How does a small protein grip a surface where exposed phenylalanine and leucine sit among glutamates, lysines and arginines? Covering the greasy groups means also accommodating their charged neighbours. That is the problem posed by this site on the bacterial mercuric resistance operon regulatory protein. All structures and binding outcomes here are computer predictions, not measurements.

The target: MDALTIGQVAKQAGVGVETVRFYEREGLIAEPDRRPSGYRQYPPDAVQRIRFIRHAKELGFSLKEISELLSLRVDPDSTCADVRQRARDKIADIEEKMASLARMKAALERLVTKCRGKGPTTECPILEEIDREEDGDADS

The starting minibinder: RTILEQAAEYVVENGKEYGIDISLEEAESVLADAFVYLELGLDMGARAYIKRRYPDASEDQVENLYVGVDFLHFRMEQQ

Backbone model:
């Protein structure tokens, strides 16, 4: 059972040292035991925990949501169904954001096709269309 | 002090070790702009934004700035 330095944890987890410091300070990873000499040693599983956090962030989970997932992992009253529901909620969040972004992108694409990229901004077709009225003729 | 100000101070103080030399005002600006990406769940988008804003920054410098965005987002969610 070999303890790791902060530099070893960061390197093995693929993050910066400051990320490891931050996660420790905020309680997202297990706090290392401090020896009487002040020497800090991270538990062996810190690398795997940081990798878990990274992967969950890539799926769109916030650090608060990840903290909750980590609590579910060790709670004897929790089940896989609890985790599945969190994943389903995240999928719904993502679908809503995708739909919203798609509408914004389509509206901007229509506006861009009306502009030749010339002239003063006071006569810009894109700015004029934004000022004119709602964009209700975009049926999306 | 606001949470954004706290995050900016965190980044400026810790960033000196990584060669980051930006004012508190600039730190607040970059963190606020990158924060939008984390609100959308776009972790890689926030990092990409920082890299576009500072194209000469090393990976360690981008990571240090990104930690400030994480600080801001996490603390905001705890309110």
């Amino acid at each position: 059972m070999d303890a790791l330095t902060i530099g070893q944890v960061a390197k093995q987890a693929g993050v910066g040292v400051e990320t490891v410091r931050f996660y420790e300070r905020e309680g997202l990873i297990a706090e290392p035991d401090r020896r009487p000499s002040g020497y800090r040693q991270y538990p062996p599983d810190a690398v795997q925990r940081i990798r878990f956090i990274r992967h969950a962030k890539e799926l769109g989970f916030s650090l608060k949501e990840i903290s909750e997932l980590l609590s579910l992992r060790v709670d004897p009253d929790s089940t896989c169904a609890d985790v599945r529901q969190r994943a389903r909620d995240k999928i719904a969040d993502i679908e809503e954001k995708m739909a919203s972004l798609a509408r914004m992108k389509a509206a901007l694409e229509r506006l861009v096709t009306k502009c030749r990229g010339k002239g003063p901004t006071t006569e810009c077709p894109i700015l004029e269309e934004i000022d004119r009225e709602e964009d209700g003729d975009a049926d999306s | 002090r606001t949470i954004l100000e706290q995050a900016a101070e965190y980044v400026v103080e810790n960033g000196k070790e990584y060669g980051i030399d930006i004012s508190l005002e600039e730190a607040e600006s970059v963190l606020a702009d990158a924060f939008v990406y984390l609100e959308l769940g776009l972790d890689m988008g926030a990092r990409a934004y920082i890299k576009r804003r500072y194209p000469d920054a090393s990976e360690d410098q981008v990571e240090n700035l990104y930690v400030g965005v994480d600080f801001l987002h996490f603390r905001m969610e705890q309110q």

Each round mutates the best binder so far, called the reference.

Problem: Binder Asn14 rests against target Glu18, and binder Tyr66 hydrogen-bonds to target Lys57. Should we expect Asn14→Arg with Tyr66→Lys to boost binding?

Solution: Yes, a boost is predicted, and both enter the reference. Arg14 gains a salt bridge to Glu18, and binder Glu63 now hydrogen-bonds to the backbone of target Gly16, though binder Tyr10 loses its bond to target Arg25. The gains may outweigh placing Arg14 near target Arg21 and Lys66 near Lys57, but neither mutation can be credited alone.

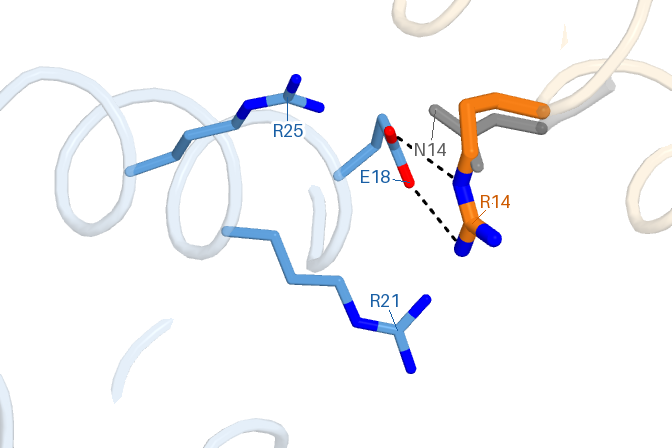
Asn14→Arg near target Glu18, Arg21 and Arg25, with the old side chain gray, the new orange and the target blue. These views use one predicted model apiece and draw its polar contacts as dashes; the text goes by what most predictions agree on, which may be fewer bonds.

Problem: The backbone of binder Glu39, in helix 2, hydrogen-bonds to target Lys97. What is the binding outcome of Glu39→Leu?

Solution: A large predicted reduction, with no reliable binding position. Leucine has the same backbone, so that contact does not explain the loss.

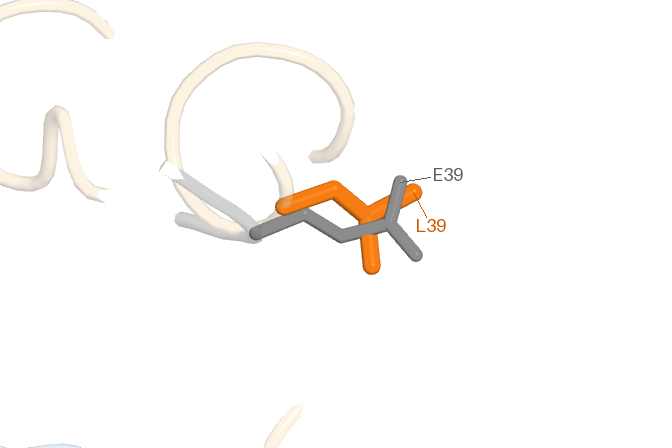
Glu39→Leu, overlaid on the reference pose.

Problem: Binder Gly41, in a loop, grazes target Lys57, Gly60 and Lys97. Binder Glu77, in helix 4, hydrogen-bonds to target Ser62 and Lys64. If Gly41→Ile and Glu77→Asn were made, would binding suffer?

Solution: Yes, predicted binding suffers badly, and the pose is uncertain. A crowded loop or the lost carboxylate could be responsible.

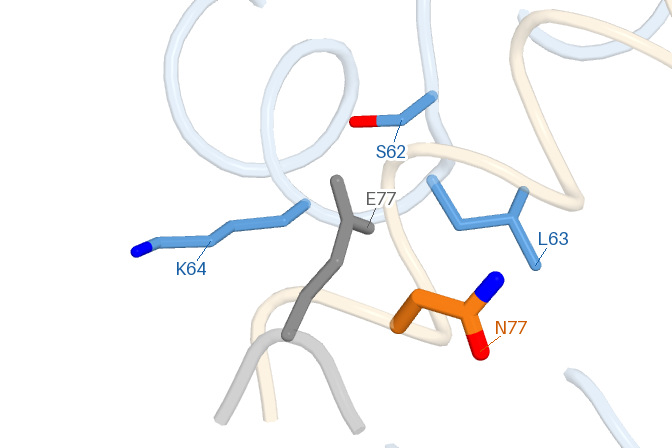
Glu77→Asn, overlaid beside target Ser62, Leu63 and Lys64.

Problem: Take the same glutamate, facing target Ser62 and Lys64. Is binding preserved, improved or reduced following Glu77→Tyr alone?

Solution: Greatly reduced, in the prediction, with no convincing complex. A bulky neutral ring probably cannot replace a carboxylate that accepts hydrogen bonds beside a lysine.

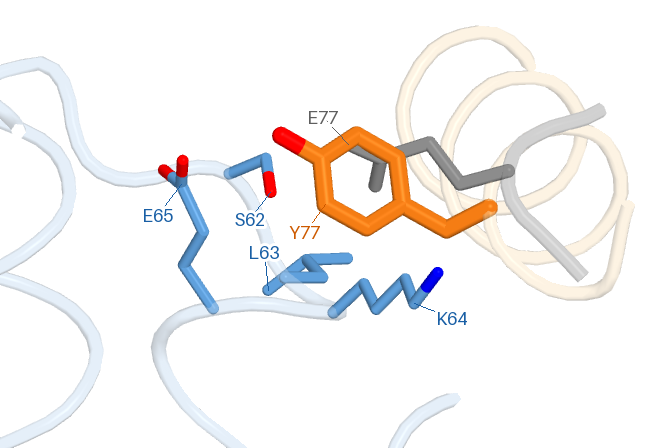
Glu77→Tyr, overlaid beside target Ser62 through Glu65.

Problem: In helix 4, binder Glu63 hydrogen-bonds to target Gly16 and Thr19, and binder Phe71 leans on target Phe22. Before we order Glu63→Phe with Phe71→Glu, does the pair hurt binding?

Solution: Yes, modelled binding falls sharply, leaving no trustworthy pose. Stripping hydrogen bonds and pushing charge against an aromatic ring are both plausible causes.

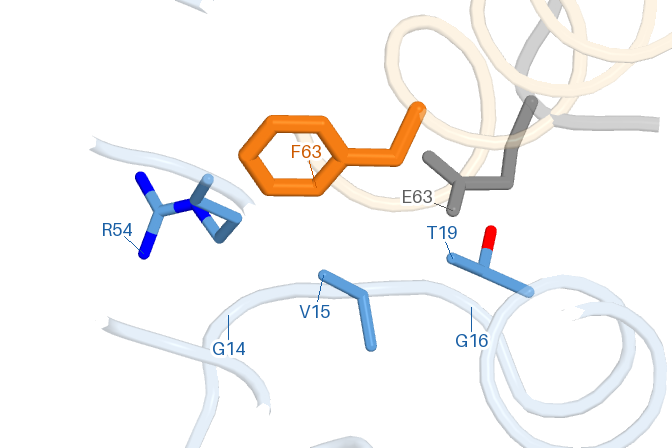
Glu63→Phe near target Gly16, Thr19 and Arg54.

Problem: Binder Glu17 forms a salt bridge with target Arg21. Binder Asp70 forms another with target Lys57 while touching target Phe22 and Leu63. Should we expect Glu17→Asp with Asp70→Asn to boost binding?

Solution: No, expect a steep decline and an unsettled pose. Shortening one acid and neutralizing the other may weaken either bridge or both.

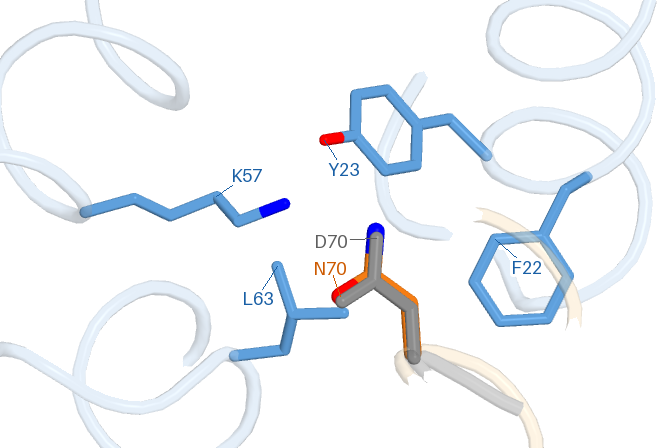
Asp70→Asn, overlaid beside target Phe22, Lys57 and Leu63.

Problem: Binder Asp43, in helix 3, pairs with target Lys57, and binder His73 touches target Ser62. What comes of Asp43→Glu with His73→Ser?

Solution: No meaningful shift is predicted, so the reference stays. Glu43 keeps the salt bridge, while Ser73 makes no lasting contact. This suggests that either acid serves and the histidine contributes little.

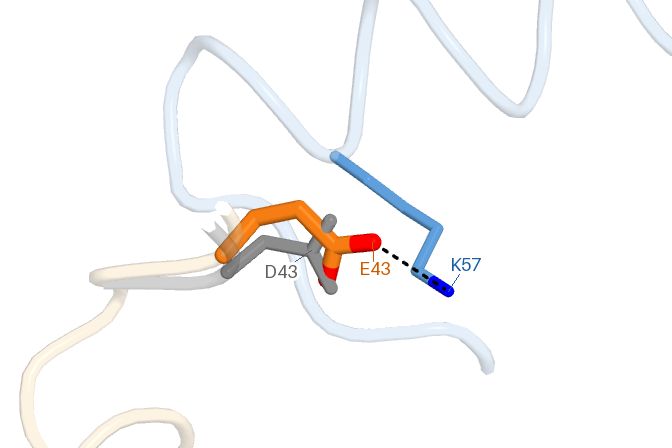
Asp43→Glu beside target Lys57.

Problem: Return to the binder acids paired with target Arg21 and Lys57. If Glu17→Tyr and Asp70→Pro were made, would binding suffer?

Solution: Yes, severely in the prediction, which offers no dependable pose. Both charges vanish, and proline may also distort helix 4.

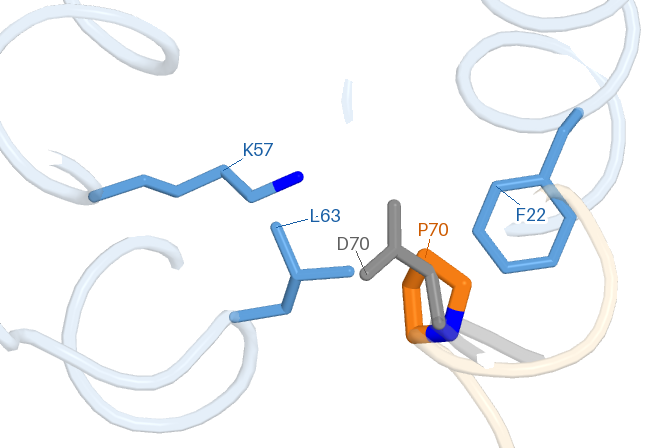
Asp70→Pro, overlaid beside target Phe22, Lys57 and Leu63.

Problem: Binder Phe74 nestles among target Glu26, Leu28, Leu63 and Lys64, while binder Glu63 bonds to target Gly16 and Thr19. Is binding preserved, improved or reduced following Glu63→Gln with Phe74→Met?

Solution: Computed binding is much reduced, and the placement is unclear. Mild as these mutations look, the charge, the ring's shape or both seem to matter.

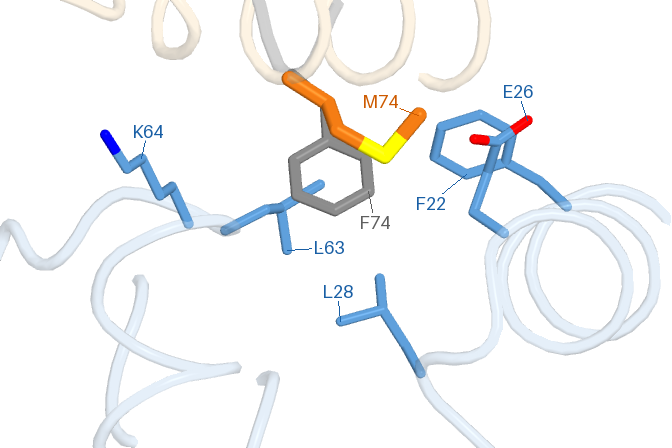
Phe74→Met, overlaid among target Glu26, Leu28, Leu63 and Lys64.

Problem: Binder Tyr18 brushes target Val17 and Glu18, and binder Glu77 holds target Ser62 and Lys64. Before ordering Tyr18→His with Glu77→Gln, tell me: do they hurt binding?

Solution: Yes, predicted binding drops heavily, with no clear pose. Glutamine keeps glutamate's length without its charge, a possible cause, though His18 may share responsibility.

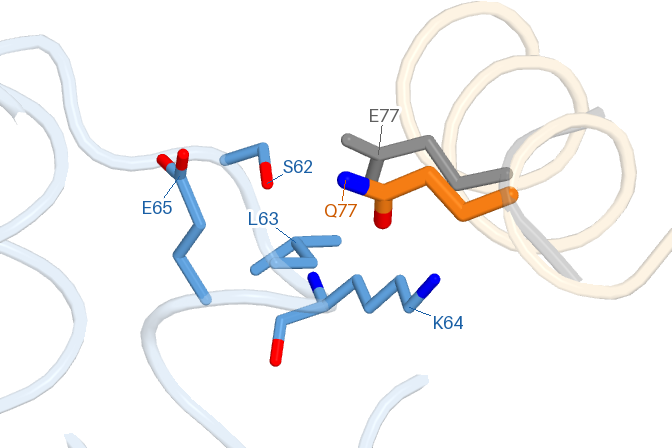
Glu77→Gln, overlaid beside target Ser62 through Glu65.

Problem: Binder Glu63 and Glu77 reach the target backbone at Gly16 and Lys64, respectively. Should we expect a boost from Glu63→Asn with Glu77→Asp?

Solution: No, expect a large decline and no credible complex. The shorter side chains may fail to reach their partners, and position 63 also loses its charge.

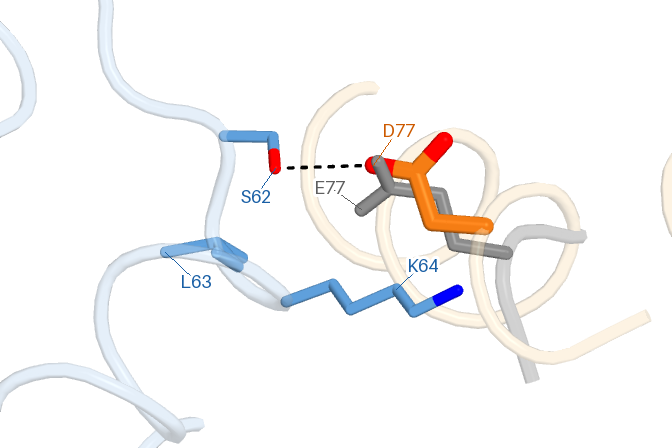
Glu77→Asp near target Ser62, Leu63 and Lys64.

Problem: Binder Arg14 pairs with target Glu18, and binder Leu40 lies against target Lys97. What is the outcome of Arg14→Gln with Leu40→Asp?

Solution: A reduction in predicted binding. Gln14 only skims target Arg21, Asp40 hardly meets Lys97, and binder Tyr10 loses a hydrogen bond to Glu18. Lost charge pairing and lost packing could each contribute.

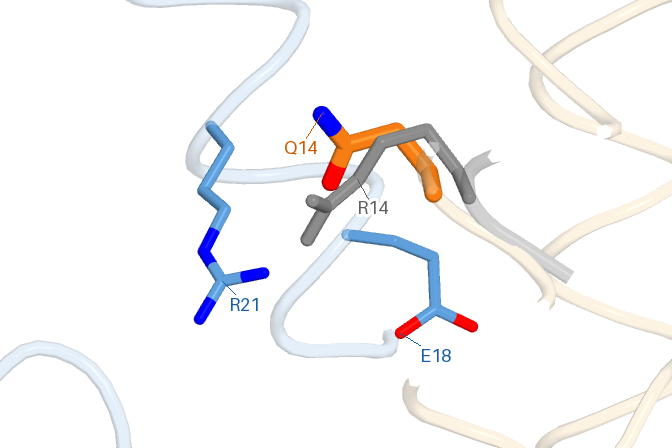
Arg14→Gln near target Glu18 and Arg21.

Problem: Binder Ala48, in helix 3, and Gln78, in helix 4, make no persistent target contact. Would binding suffer with Ala48→Asp and Gln78→Met?

Solution: No, predicted binding improves, and both join the reference. Met78 settles against target Lys64, while Asp48 remains unengaged. Methionine may cover the lysine's hydrocarbon stem, although an indirect effect of Asp48 cannot be excluded.

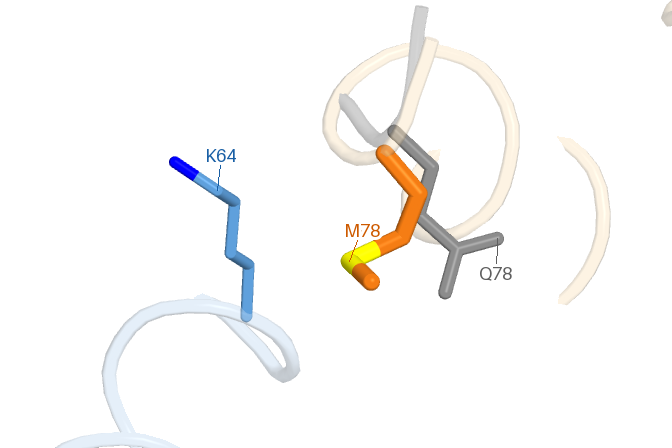
Gln78→Met beside target Lys64.

Problem: Binder Arg75 forms a salt bridge from helix 4 to target Glu26. Is binding preserved, improved or reduced following Arg75→Tyr?

Solution: Sharply reduced, as modelled, without a reliable pose. Glu26 probably favors a positive partner over a large neutral ring.

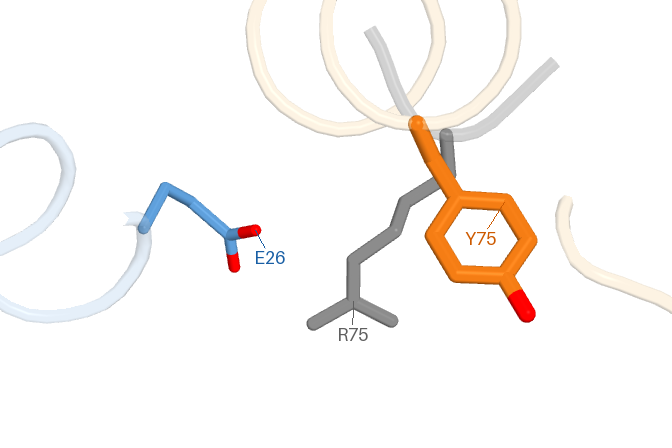
Arg75→Tyr, overlaid beside target Glu26.

Problem: Binder Phe74 still contacts target Glu26, Leu28, Leu63 and Lys64. Before Phe74→Glu goes on the order sheet, does it hurt binding?

Solution: Yes, a large loss is predicted, and no firm pose emerges. A carboxylate likely sacrifices packing against the leucines while repelling Glu26.

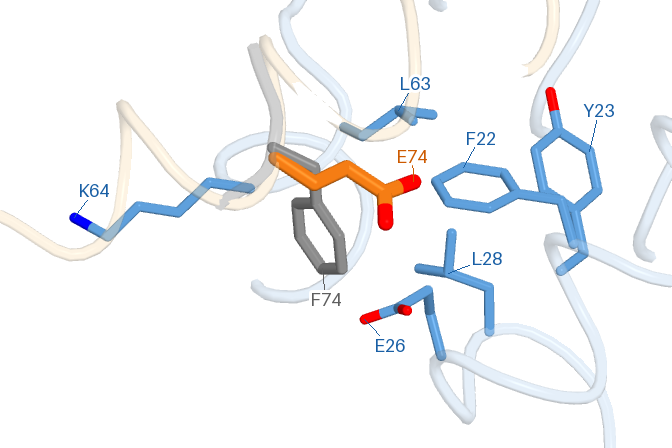
Phe74→Glu, overlaid among target Glu26, Leu28, Leu63 and Lys64.

Problem: Binder Val67 sits against target Glu18, Thr19 and Phe22, and binder Arg75 pairs with target Glu26. Should we expect Val67→Asn with Arg75→His to boost binding?

Solution: No, expect a decline. Asn67 hydrogen-bonds to Thr19 and still touches Phe22, while His75 hydrogen-bonds to Glu26. These bonds apparently fall short of the nonpolar packing and salt bridge they replace.

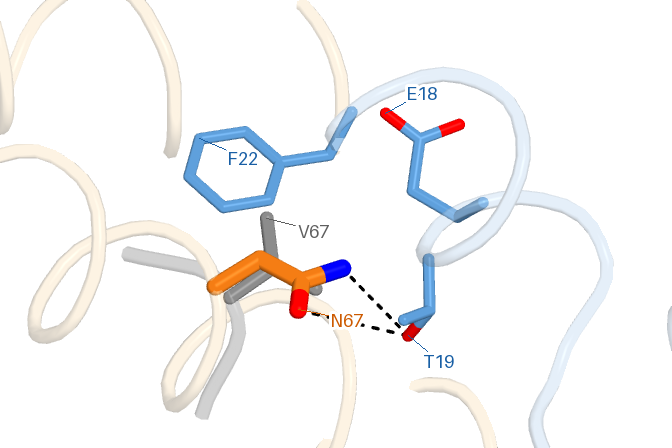
Val67→Asn near target Glu18, Thr19 and Phe22.

Problem: Binder Tyr18, in helix 1, now rests on target Glu18 and hydrogen-bonds to it. What is the binding outcome of Tyr18→Arg?

Solution: A large predicted reduction, with the placement in doubt. Opposite charges guarantee nothing: the ring's packing may matter, and another cation may be unwelcome near binder Arg14 and target Arg21.

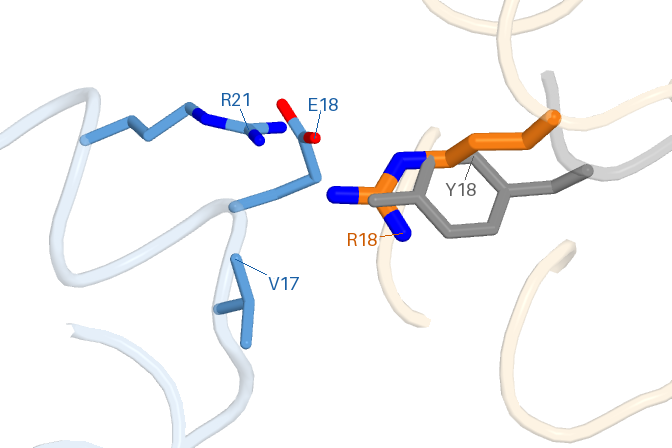
Tyr18→Arg, overlaid beside target Val17, Glu18 and Arg21.

Problem: Binder Asn64, in helix 4, scarcely reaches target Glu18. If Asn64→Leu were made, would binding suffer?

Solution: No, it is predicted to improve, and Leu64 enters the reference. It lies snugly against Glu18, plausibly covering that side chain's carbons, and leucine's preference for helices may also help.

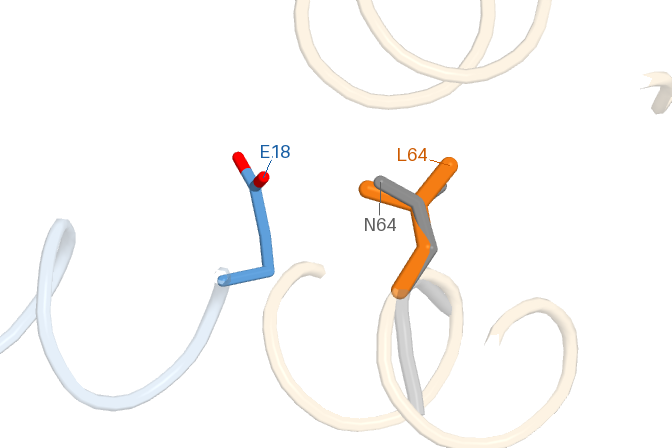
Asn64→Leu beside target Glu18.

The best design carries Asn14→Arg, Ala48→Asp, Asn64→Leu, Tyr66→Lys and Gln78→Met, and its predicted binding is far better than at the start.

Its sequence: RTILEQAAEYVVERGKEYGIDISLEEAESVLADAFVYLELGLDMGARDYIKRRYPDASEDQVELLKVGVDFLHFRMEMQ

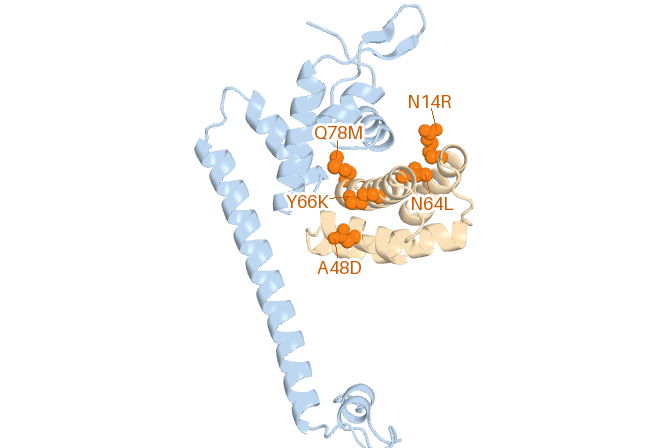
The final complex, with the target pale blue, the binder pale orange and the mutated side chains as orange spheres.

So what does this target want? The predictions favor a nonpolar face on binder helix 4, with Val67 and Phe71 against target Phe22, and Phe74 against target Leu28 and Leu63. They favor flanking glutamates at binder positions 63 and 77, hydrogen-bonding around target Thr19 and Ser62. They also favor matched charges: acids at 43 and 70 for target Lys57, and arginines at 14 and 75 for target Glu18 and Glu26. Several of these preferences rest on paired mutations and remain tentative.

At the rim, the predictions favor nonpolar packing along charged target side chains, as with binder Leu64 and perhaps Leu40 and Met78, and they favor keeping binder Tyr18 and Glu39. They disfavor charge in the aromatic core, tyrosine at 75 or 77, and probably shortening or neutralizing the flanking glutamates.